The target is a bacterial integrase core domain protein.

Target sequence: MVERDFRAGGPNELWLTDITEFKLPSEEKAYLSPVIDCFDGLVVSWRIGRRPNAALANGSLEDACRTLAPGQRPVCHSDRGCHYRWPGWIGICEGNGLVRSTSRKGCSPDNSACEGFFGRLKNEFFYHRDWSGVTMESFMELLDEYIRFYNERRKKQSLGWMSPMQYRISKGLAA

Starting nanobody sequence: DVQLQASGGGSVQAGGSLRLSCVASQNDVLILQTGWYRQVPGSQRERVALIFLLEDGQAGSVEGRFTISRDNAKNSIYLQMNNLKPEDSAVYYCRAFYRRYYWGQGTQVTVSS

Predicted structure:
């Protein structure tokens, strides 16, 4: 564990979200908007698209909300990006009983679980690899496969060398 | 250009085992995403097992009976198929992503009762 343990006591208590960019040699860009559960680092939902717009972020949040059992009301933490301040995002949070939390103005460490996830994803999957000639469609498919791998098979020391999904199964929290 | 050569198919009785091999023509072809697929005539190819990035093998394919592995020194992946059943009869293909997807030639697996 690092100096700050950003863990929830159970699933669907604290969610983190952010958007990150991938620039291909063709100059095309892909964007990823995940919703990450602080309980075990599981990526609850994600959307991959060509634009960093509110629809990308809102879509991933809507997908995450569909996984909630009645009475679950996560705190959803984000930075102060414009997507997270727009009426669409706020409406989804309110309609699903989520508590919105944002980084304080000028403070940098609040979304550290997303930064950790993005850093690991980029170092393992994206950096130090030749993407010349790769289509955006193939790239997005491979990126989607990384997140499935991360959830289902990538072992984490903090979870006793289990993947997030394996960890949930071991705790009786996933069917 | 990139070529994948699949081999190791054959006939076997139910309950038997086979080990399929797929050799890539160049280094690094099998590193990012590679795996095995199978096709019964009249059906779509279905994924059997996949290695992604640096993961070594992945149990749990086809009721836990098949295991994929990779040997980077030989530019090869393998499919160990145990406790074979007649419904496993198919043409087996390897696939890899190296700037785009490449398919190997199929190798026939036939499992008799």
């Amino acid at each position: 564990m690092v100096e700050r343990d950003f863990r929830a006591g159970g699933p669907n208590e604290l969610w983190l979200t952010d958007i990150t960019e991938f620039k291909l040699p063709s100059e095309e860009k892909a964007y990823l908007s995940p919703v990450i559960d602080c309980f075990d680092g599981l990526v609850v939902s994600w959307r991959i698209g060509r634009r960093p717009n509110a629809a990308l972020a809102n879509g991933s949040l809507e997908d995450a909300c569909r996984t909630l059992a009645p009475g679950q009301r996560p705190v959803c933490h984000s930075d102060r990006g414009c997507h997270y301040r727009w009426p669409g995002w706020i409406g989804i949070c309110e309609g699903n009983g989520l508590v919105r939390s944002t980084s304080r103005k000028g403070c940098s460490p609040d979304n550290s679980a997303c930064e950790g996830f993005f850093g690991r994803l980029k170092n393992e999957f994206f950096y130090h690899r030749d993407w010349s000639g790769v289509t955006m469609e193939s790239f997005m498919e491979l990126l989607d496969e990384y997140i499935r791998f991360y959830n289902e098979r990538r072992k984490k020391q903090s979870l006793g060398w289990m993947s997030p999904m394996q960890y949930r199964i071991s705790k009786g929290l996933a069917a | 250009d990139v070529q994948l050569q699949a081999s190791g198919g054959g006939s076997v009785q139910a309950g038997g085992s086979l080990r399929l091999s797929c050799v890539a023509s160049q280094n690094d072809v099998l590193i990012l995403q590679t795996g095995w697929y199978r096709q019964v005539p009249g059906s779509q190819r279905e994924r059997v097992a996949l290695i992604f990035l640096l993961e070594d093998g992945q149990a749990g394919s086809v009721e836990g009976r098949f295991t994929i592995s990779r040997d980077n020194a030989k530019n090869s992946i393998y499919l160990q198929m145990n406790n074979l059943k007649p419904e496993d009869s198919a043409v087996y293909y390897c696939r890899a992503f190296y700037r785009r997807y490449y398919w190997g030639q199929g190798t026939q697996v036939t499992v008799s009762s």

All the structures and binding effects that follow are computed estimates, which only experiments could confirm.

## Candidate 1: L32M + L53A + Q58E

We begin with three substitutions in the binder. Leu32 in CDR1 rests against the target's Phe125, Arg129 and Trp131. In CDR2, Leu53 meets target Glu124, Tyr146 and Phe149, while Gln58 hydrogen-bonds to target Arg153.

This candidate comes out far behind the starting design in the prediction, with no reliable binding arrangement. Shrinking a leucine may remove useful hydrophobic contact, but we cannot separate the three effects. The starting design remains the parent, meaning the best design so far, on which the next candidate is built.

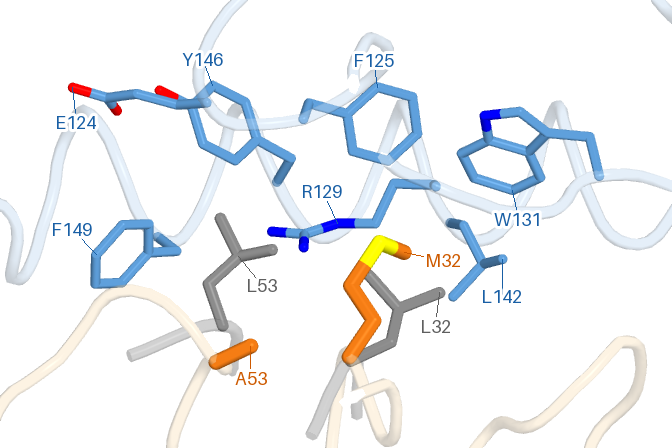
L32M and L53A near target Phe125, Trp131 and Tyr146, with old side chains in gray, new ones in orange and target residues in blue. In every panel, a dashed line is a polar contact in that particular model; the description keeps to bonds found in a majority of the models.

## Candidate 2: L53I

Now the binder's Leu53, beside target Glu124, Tyr146 and Phe149, alone becomes its isomer. The prediction puts this far behind the parent, and the complex has no dependable structure. Isoleucine is similarly greasy but branches closer to the backbone, so shape probably matters here.

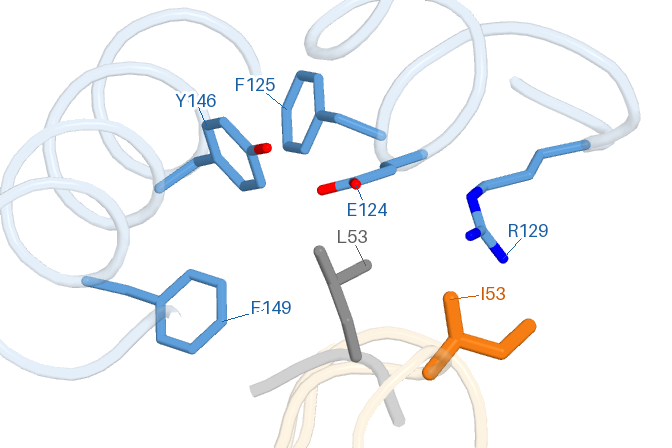
L53I beside target Glu124, Tyr146 and Phe149.

## Candidate 3: L53P + E55D + R99P

The same leucine becomes proline. Binder Glu55, which touches target Phe149 and forms a salt bridge with Arg153, is shortened, and CDR3's Arg99, paired with target Asp130, also becomes proline.

Together they fall far behind in the prediction, without a trustworthy placement on the target. Proline restricts the backbone and lacks an amide hydrogen, so either loop might be distorted.

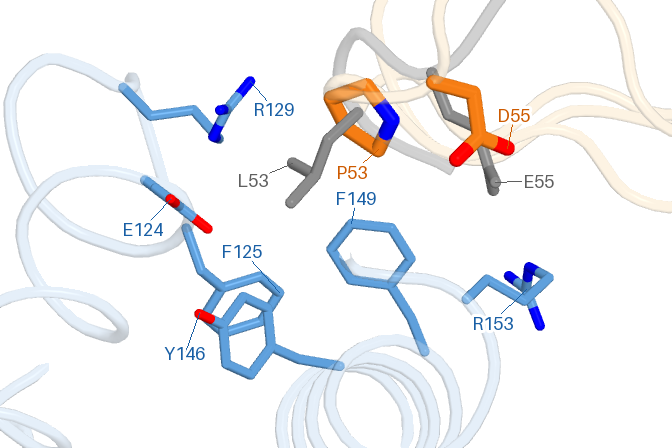
L53P and E55D, overlaid on the parent's pose near target Tyr146, Phe149 and Arg153.

## Candidate 4: F52Y + E55I + F97V

The binder's Phe52, in CDR2, sits among target Phe125, Glu145, Tyr146 and Phe149. It gains a hydroxyl, while Glu55 loses the charge that pairs with target Arg153. In CDR3, Phe97, lying against target Val134, Ser138 and Leu142, shrinks to valine.

The result is far behind the parent in the prediction. No clear docking emerges, perhaps because two aromatic contacts and a salt bridge are disturbed at once.

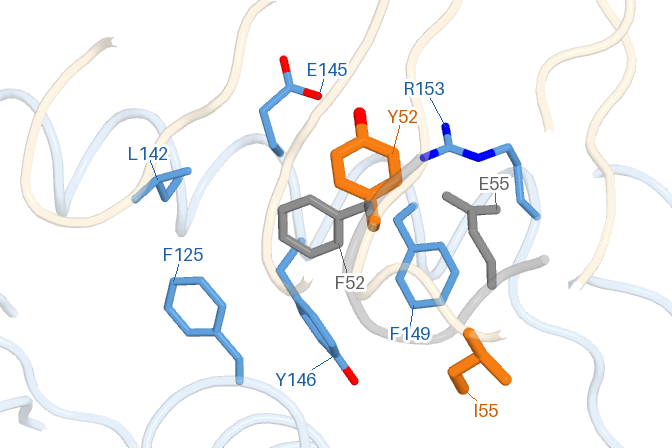
F52Y and E55I, overlaid on the parent's pose near target Phe125, Phe149 and Arg153.

## Candidate 5: Y101F

Tyr101, in the binder's CDR3, leans on target Glu141, and this substitution removes only its hydroxyl. It comes out ahead in the prediction.

Phe101 touches target Ser138 and Leu142 as well as Glu141, although binder Leu32 loses contact with target Phe125. A plausible reading is that the ring settles more easily against this helix with no polar group to accommodate. We carry Y101F forward in the new parent.

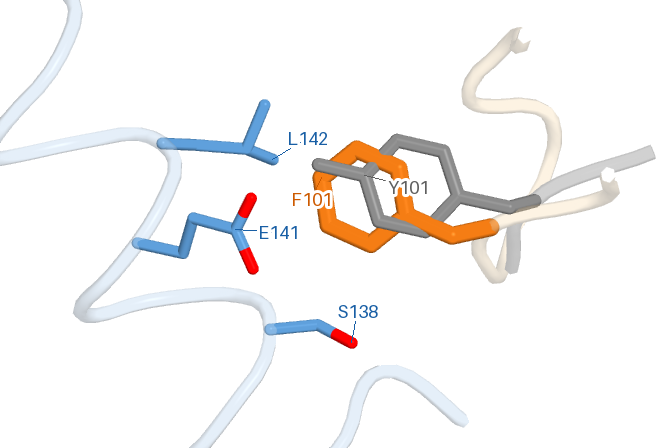
Y101F against target Ser138, Glu141 and Leu142.

## Candidate 6: Q33Y + E55D + R99L

In this parent, CDR1's Gln33 touches target Leu142 and hydrogen-bonds to Glu145. Binder Glu55 pairs with target Arg153, and binder Arg99 engages target Asp130 and the backbone of Ser132.

The prediction places the trio ahead, and all three substitutions join the parent. Tyr33 lies against target Leu142 and Glu145. Asp55 keeps the salt bridge and now also presses against that arginine, as binder Gln58 eases away from it. Leu99 merely grazes the target loop from Ser132 to Val134. The tyrosine ring may cover the helix better than glutamine does, but no single substitution can take the credit.

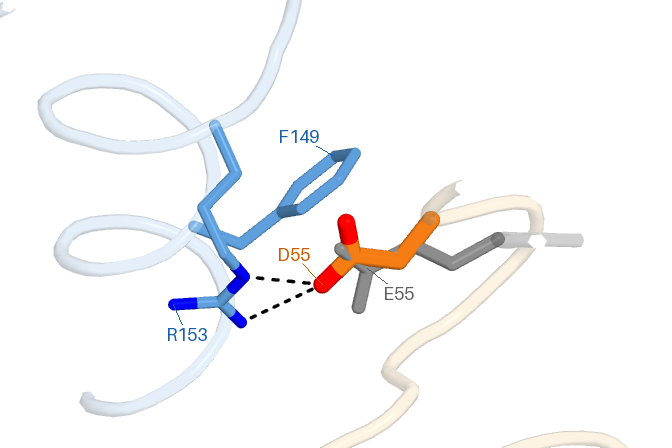
E55D beside target Phe149 and Arg153.

## Candidate 7: Y33H + D56E + F97W

Here we change binder Tyr33, on target Leu142 and Glu145, and binder Phe97, on target Val134 and Leu142. CDR2's Asp56, which has no stable partner, is lengthened.

This combination lands far behind in the prediction. The nanobody docks differently, with His33 hydrogen-bonding to the backbone of target His128, and Trp97 against target Asn123, Glu124 and His128. Possibly the bulkier tryptophan or the more polar histidine fits poorly around Leu142.

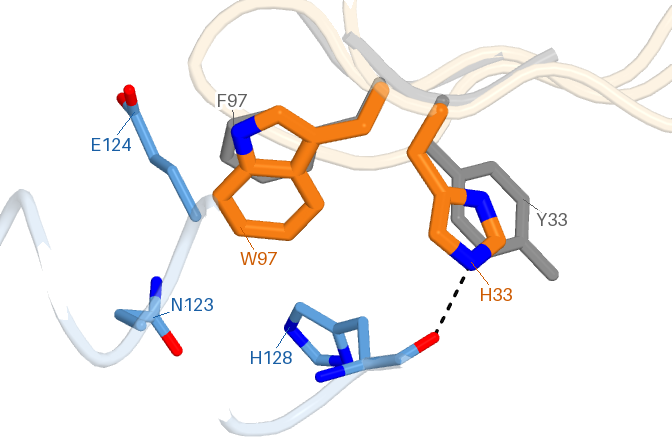
F97W and Y33H near target Asn123, Glu124 and His128, with the parent overlaid on the candidate's pose.

## Candidate 8: F52N

Binder Phe52, whose target neighbours include Phe125, Tyr146 and Phe149, becomes a small, polar asparagine. In the prediction it finishes far behind the parent, with no convincing bound structure. An amide probably cannot replace the broad nonpolar face that a phenyl ring offers this aromatic cluster.

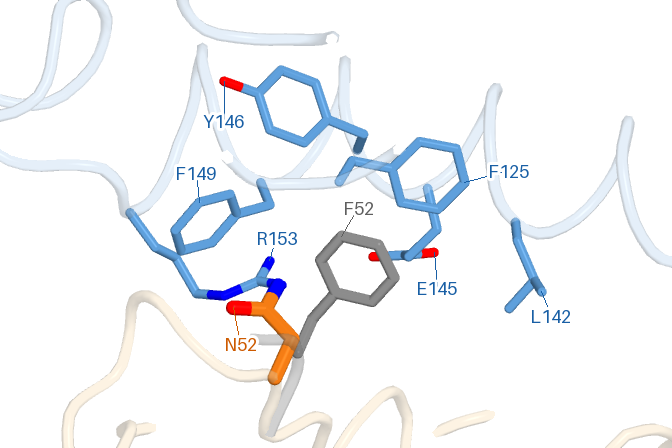
F52N, overlaid on the parent's pose among target Phe125, Tyr146 and Phe149.

## Candidate 9: D56I + G57A + Q58L

Three consecutive CDR2 residues become more hydrophobic. Asp56 and Gly57 have no lasting contact with the target, and Gln58 only brushes its Arg153.

This one comes out ahead in the prediction and becomes the parent. Ala57 rests on target Phe149, Ile56 skims the same ring, and the backbone of Leu58 hydrogen-bonds to target Lys156. Elsewhere, binder Leu50 shifts from target Glu145 to Phe149, Tyr33 gains a hydrogen bond to target Glu145, and framework Arg47 gains a salt bridge to target Glu152, while Phe101 leaves target Ser138. Better coverage of Phe149 may explain the gain, which belongs to the group as a whole.

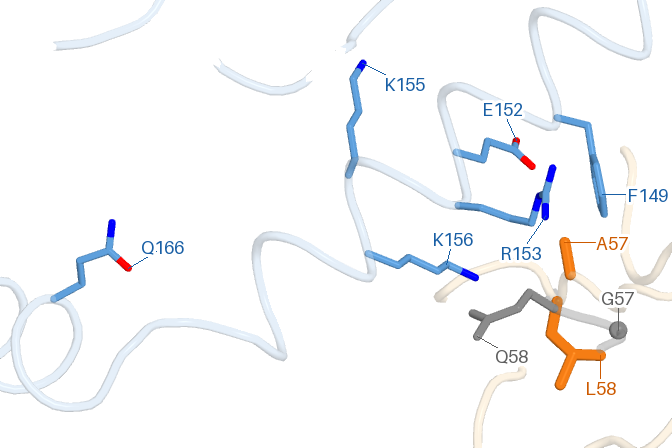
Q58L and G57A near target Phe149, Arg153 and Lys156.

## Candidate 10: F52L + I56Y + R95Y

Binder Phe52, in the target's aromatic cluster, becomes leucine, and Ile56, at the edge of target Phe149, becomes tyrosine. So does CDR3's Arg95, which forms salt bridges with target Glu141 and Glu145.

The prediction leaves this candidate far behind, its position on the target unresolved. Losing the ring at 52 or the positive charge at 95 could each be costly.

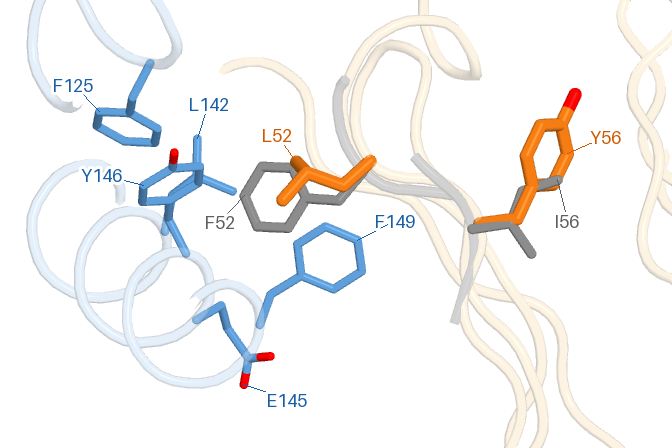
F52L and I56Y, overlaid on the parent's pose near target Phe125, Tyr146 and Phe149.

## Candidate 11: L99K

The binder's Leu99, now touching target Gly133, becomes positively charged. Candidate and parent come out about level in the prediction, so we keep leucine.

Lys99 pairs with target Asp130 and hydrogen-bonds to the backbone of Ser132, as arginine did earlier. These polar contacts may only just repay the cost of displacing water and ordering a flexible side chain.

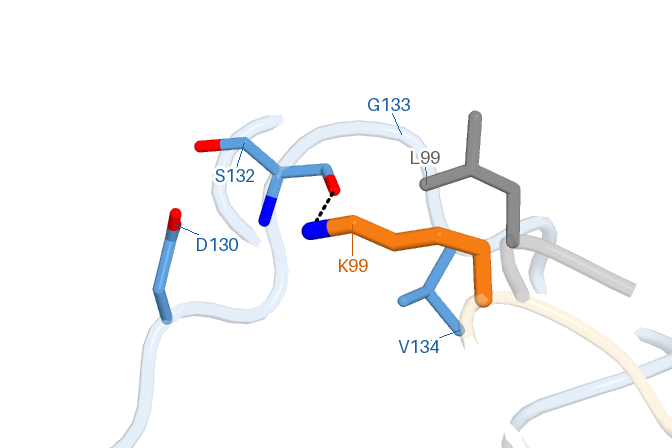
L99K beside target Asp130, Ser132 and Gly133.

## Candidate 12: D55E

Binder Asp55, which touches target Phe149 and pairs with Arg153, returns to glutamate. The prediction is essentially a tie, and the parent stays. Glu55 keeps the Phe149 contact but loses the salt bridge, suggesting that this bridge contributes little in the present design.

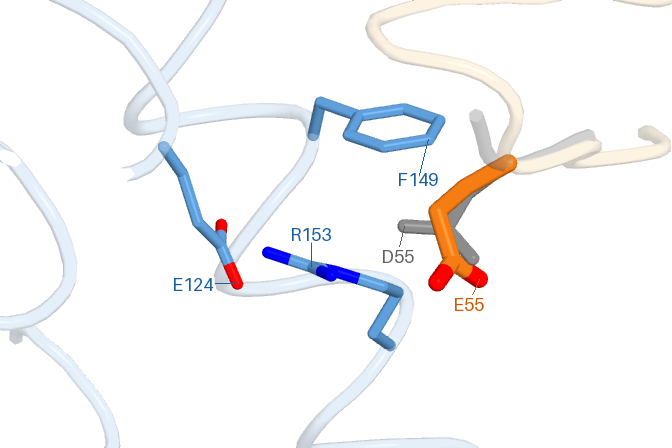
D55E near target Glu124, Phe149 and Arg153.

## Candidate 13: D55T + L58N + L99F

The same aspartate now becomes threonine. With it we change binder Leu58, whose backbone bonds to target Lys156, and binder Leu99, next to target Gly133.

The set comes out behind in the prediction. Thr55 retains only target Phe149, the backbone of Asn58 bonds to target Arg153 instead, and Phe99 covers target Gly133 and Val134. Losing the charge at 55 or the Lys156 bond may outweigh the added loop contact.

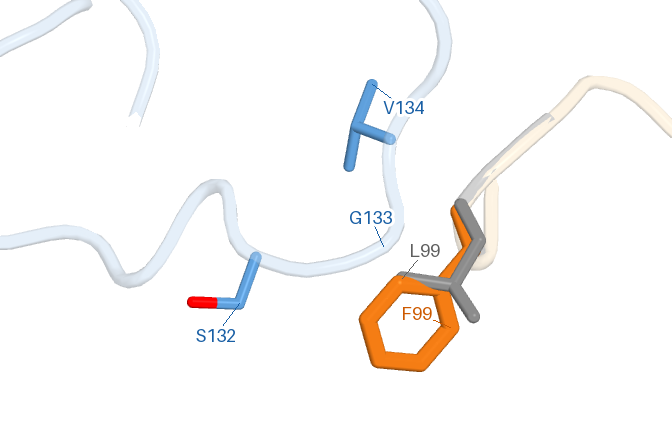
L99F beside target Ser132, Gly133 and Val134.

## Candidate 14: L53A + D55E + A57Q

All three substitutions lie in CDR2, where Leu53 touches target Tyr146, Asp55 pairs with target Arg153, and Ala57 sits on target Phe149. The candidate ends up far behind its parent in the prediction.

Ala53 hardly reaches target Arg129, Glu55 keeps only Phe149, and Gln57 lies against Arg153. The bond from binder Leu58 to target Lys156 also disappears. Since D55E alone is neutral, suspicion falls on the lost hydrophobic contacts at 53 and 57.

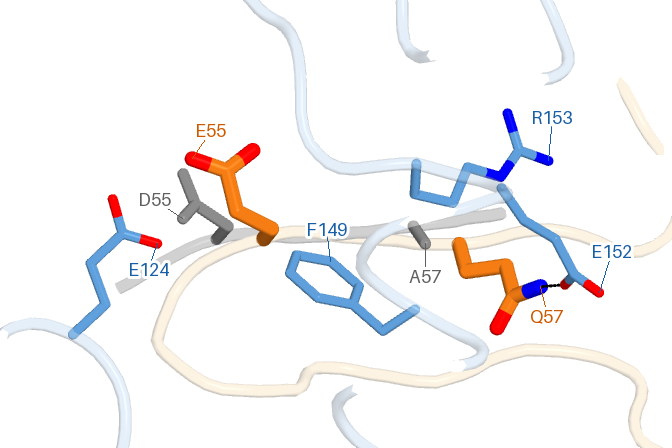
D55E and A57Q near target Phe149, Glu152 and Arg153.

## Candidate 15: F101Y

Binder Phe101, now against target Glu141, Leu142 and Glu145, regains its hydroxyl. That puts the design far behind in the prediction.

Tyr101 keeps the first two contacts but loses Glu145, and binder Leu58 loses its bond to target Lys156. The hydroxyl may shift how the whole nanobody sits. We have now seen phenylalanine preferred here in two different backgrounds.

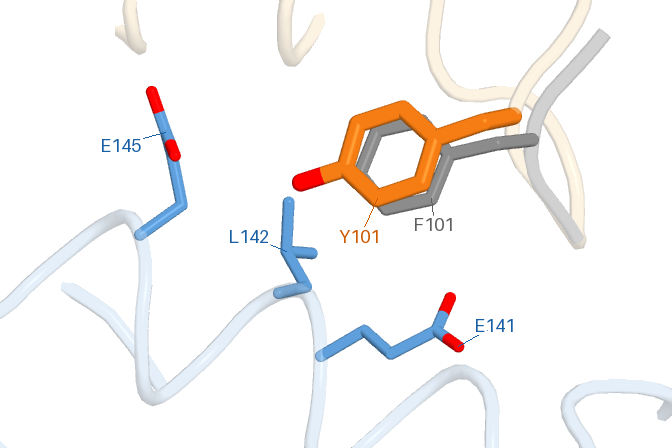
F101Y against target Glu141, Leu142 and Glu145.

## Candidate 16: L32Y + F52M + F101W

Binder Leu32, on target Arg129, and binder Phe101, on the helix around target Leu142, both grow larger. Phe52 trades its ring in the aromatic cluster for a flexible methionine.

The prediction has this far behind, and offers no reliable complex. Crowding or the missing ring could be responsible, but we have no contacts to decide between them.

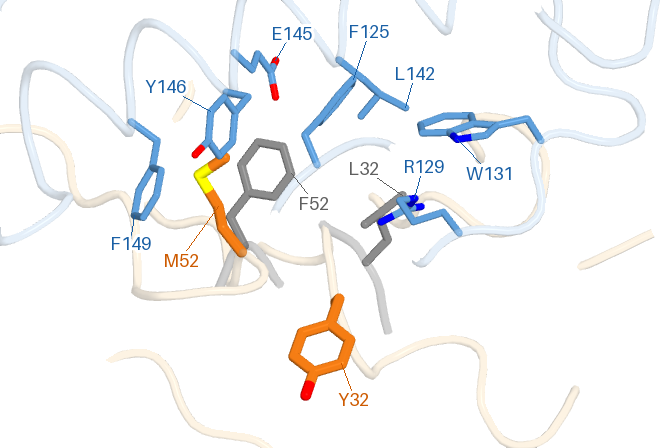
F52M and L32Y near target Phe125, Arg129, Tyr146 and Phe149.

## Candidate 17: F52Y

This time the hydroxyl is added on its own to binder Phe52, which contacts target Phe125, Leu142, Glu145, Tyr146 and Phe149. It comes out far behind in the prediction.

Yet Tyr52 keeps all those neighbours and adds a hydrogen bond to the backbone of Leu142. Target Arg153 exchanges binder Asp55 for Ile56 and Ala57, and binder Leu32 leaves target Arg129. The contacts do not readily explain so large a drop, though burying a hydroxyl may cost more than its bond returns.

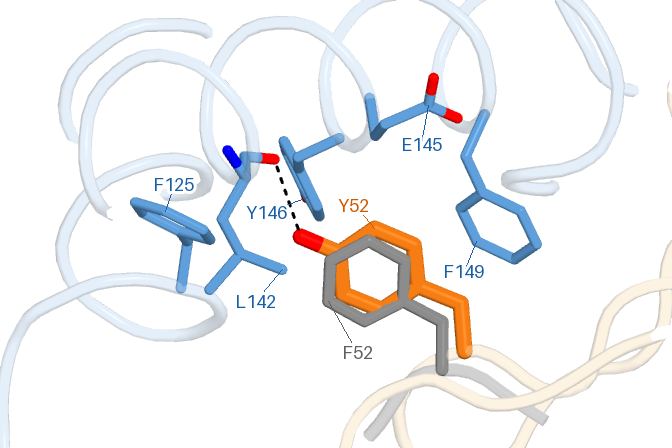
F52Y among target Phe125, Leu142, Tyr146 and Phe149.

## Candidate 18: L50Q + F97W + F101R

Binder Leu50, on target Phe149, becomes polar. Phe97, on target Ser138 and Leu142, grows, and Phe101, on target Glu141, Leu142 and Glu145, becomes positively charged.

In the prediction this falls far behind, with no settled docking. Arginine could in principle pair with the glutamates, but the combination probably sacrifices too much well-fitted nonpolar surface.

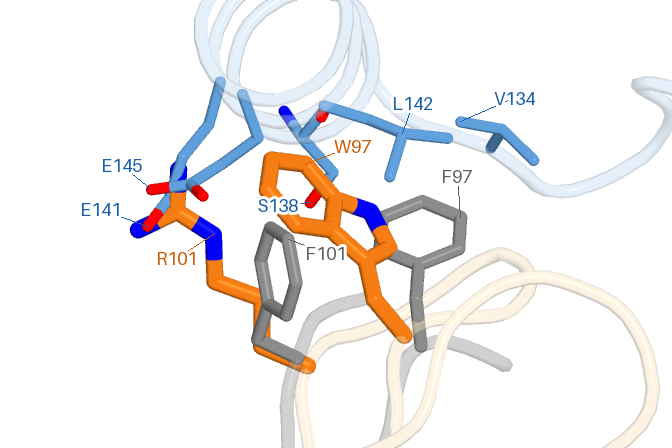
F97W and F101R, overlaid on the parent's pose near target Ser138, Glu141 and Leu142.

## What this target wants

The best design is candidate 9, which carries Q33Y + E55D + D56I + G57A + Q58L + R99L + Y101F. It comes out far ahead of the start in the prediction, with moderate confidence in its modelled interface.

Final sequence: DVQLQASGGGSVQAGGSLRLSCVASQNDVLILYTGWYRQVPGSQRERVALIFLLDIALAGSVEGRFTISRDNAKNSIYLQMNNLKPEDSAVYYCRAFYLRFYWGQGTQVTVSS

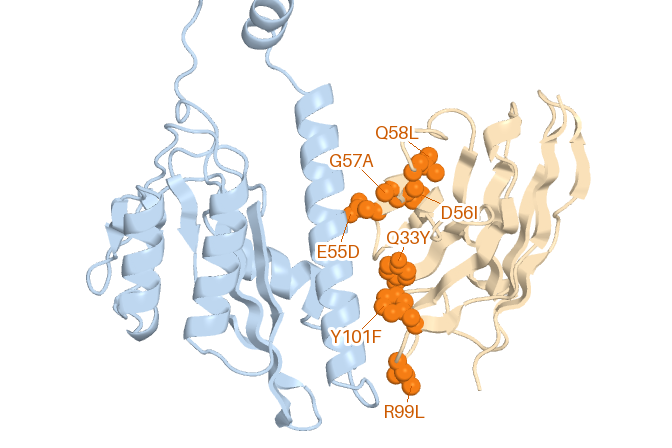
The whole final complex, with the target in pale blue, the binder in pale orange and the side chains that differ from the start as orange spheres.

The predictions favor a closely fitted hydrophobic surface over the target's helical Phe125, Leu142, Tyr146 and Phe149. The firmest evidence is for phenylalanine at binder positions 52 and 101 and leucine at 53, where even conservative single substitutions fall far behind. Tyr33 and Phe97 also cover target Leu142, and Leu50 and Ala57 cover target Phe149, although these four are tested only in combinations.

Around that core, the modelled charges are complementary. Binder Arg47 and Arg95 meet the target's acidic stripe of Glu141, Glu145 and Glu152, while binder Glu63 and the backbone of Leu58 hold target Lys156. There is more freedom at binder position 55, where either acid serves, and at 99, where leucine and lysine fare alike.

The predictions argue against a hydroxyl on the ring at 52 or 101, a small polar residue at 52, and isoleucine at 53. Less directly, they discourage shrinking Leu53, putting tryptophan at 97, or placing prolines at 53 and 99. On this surface they favor preserving the nonpolar fit over adding a hydrogen bond or salt bridge.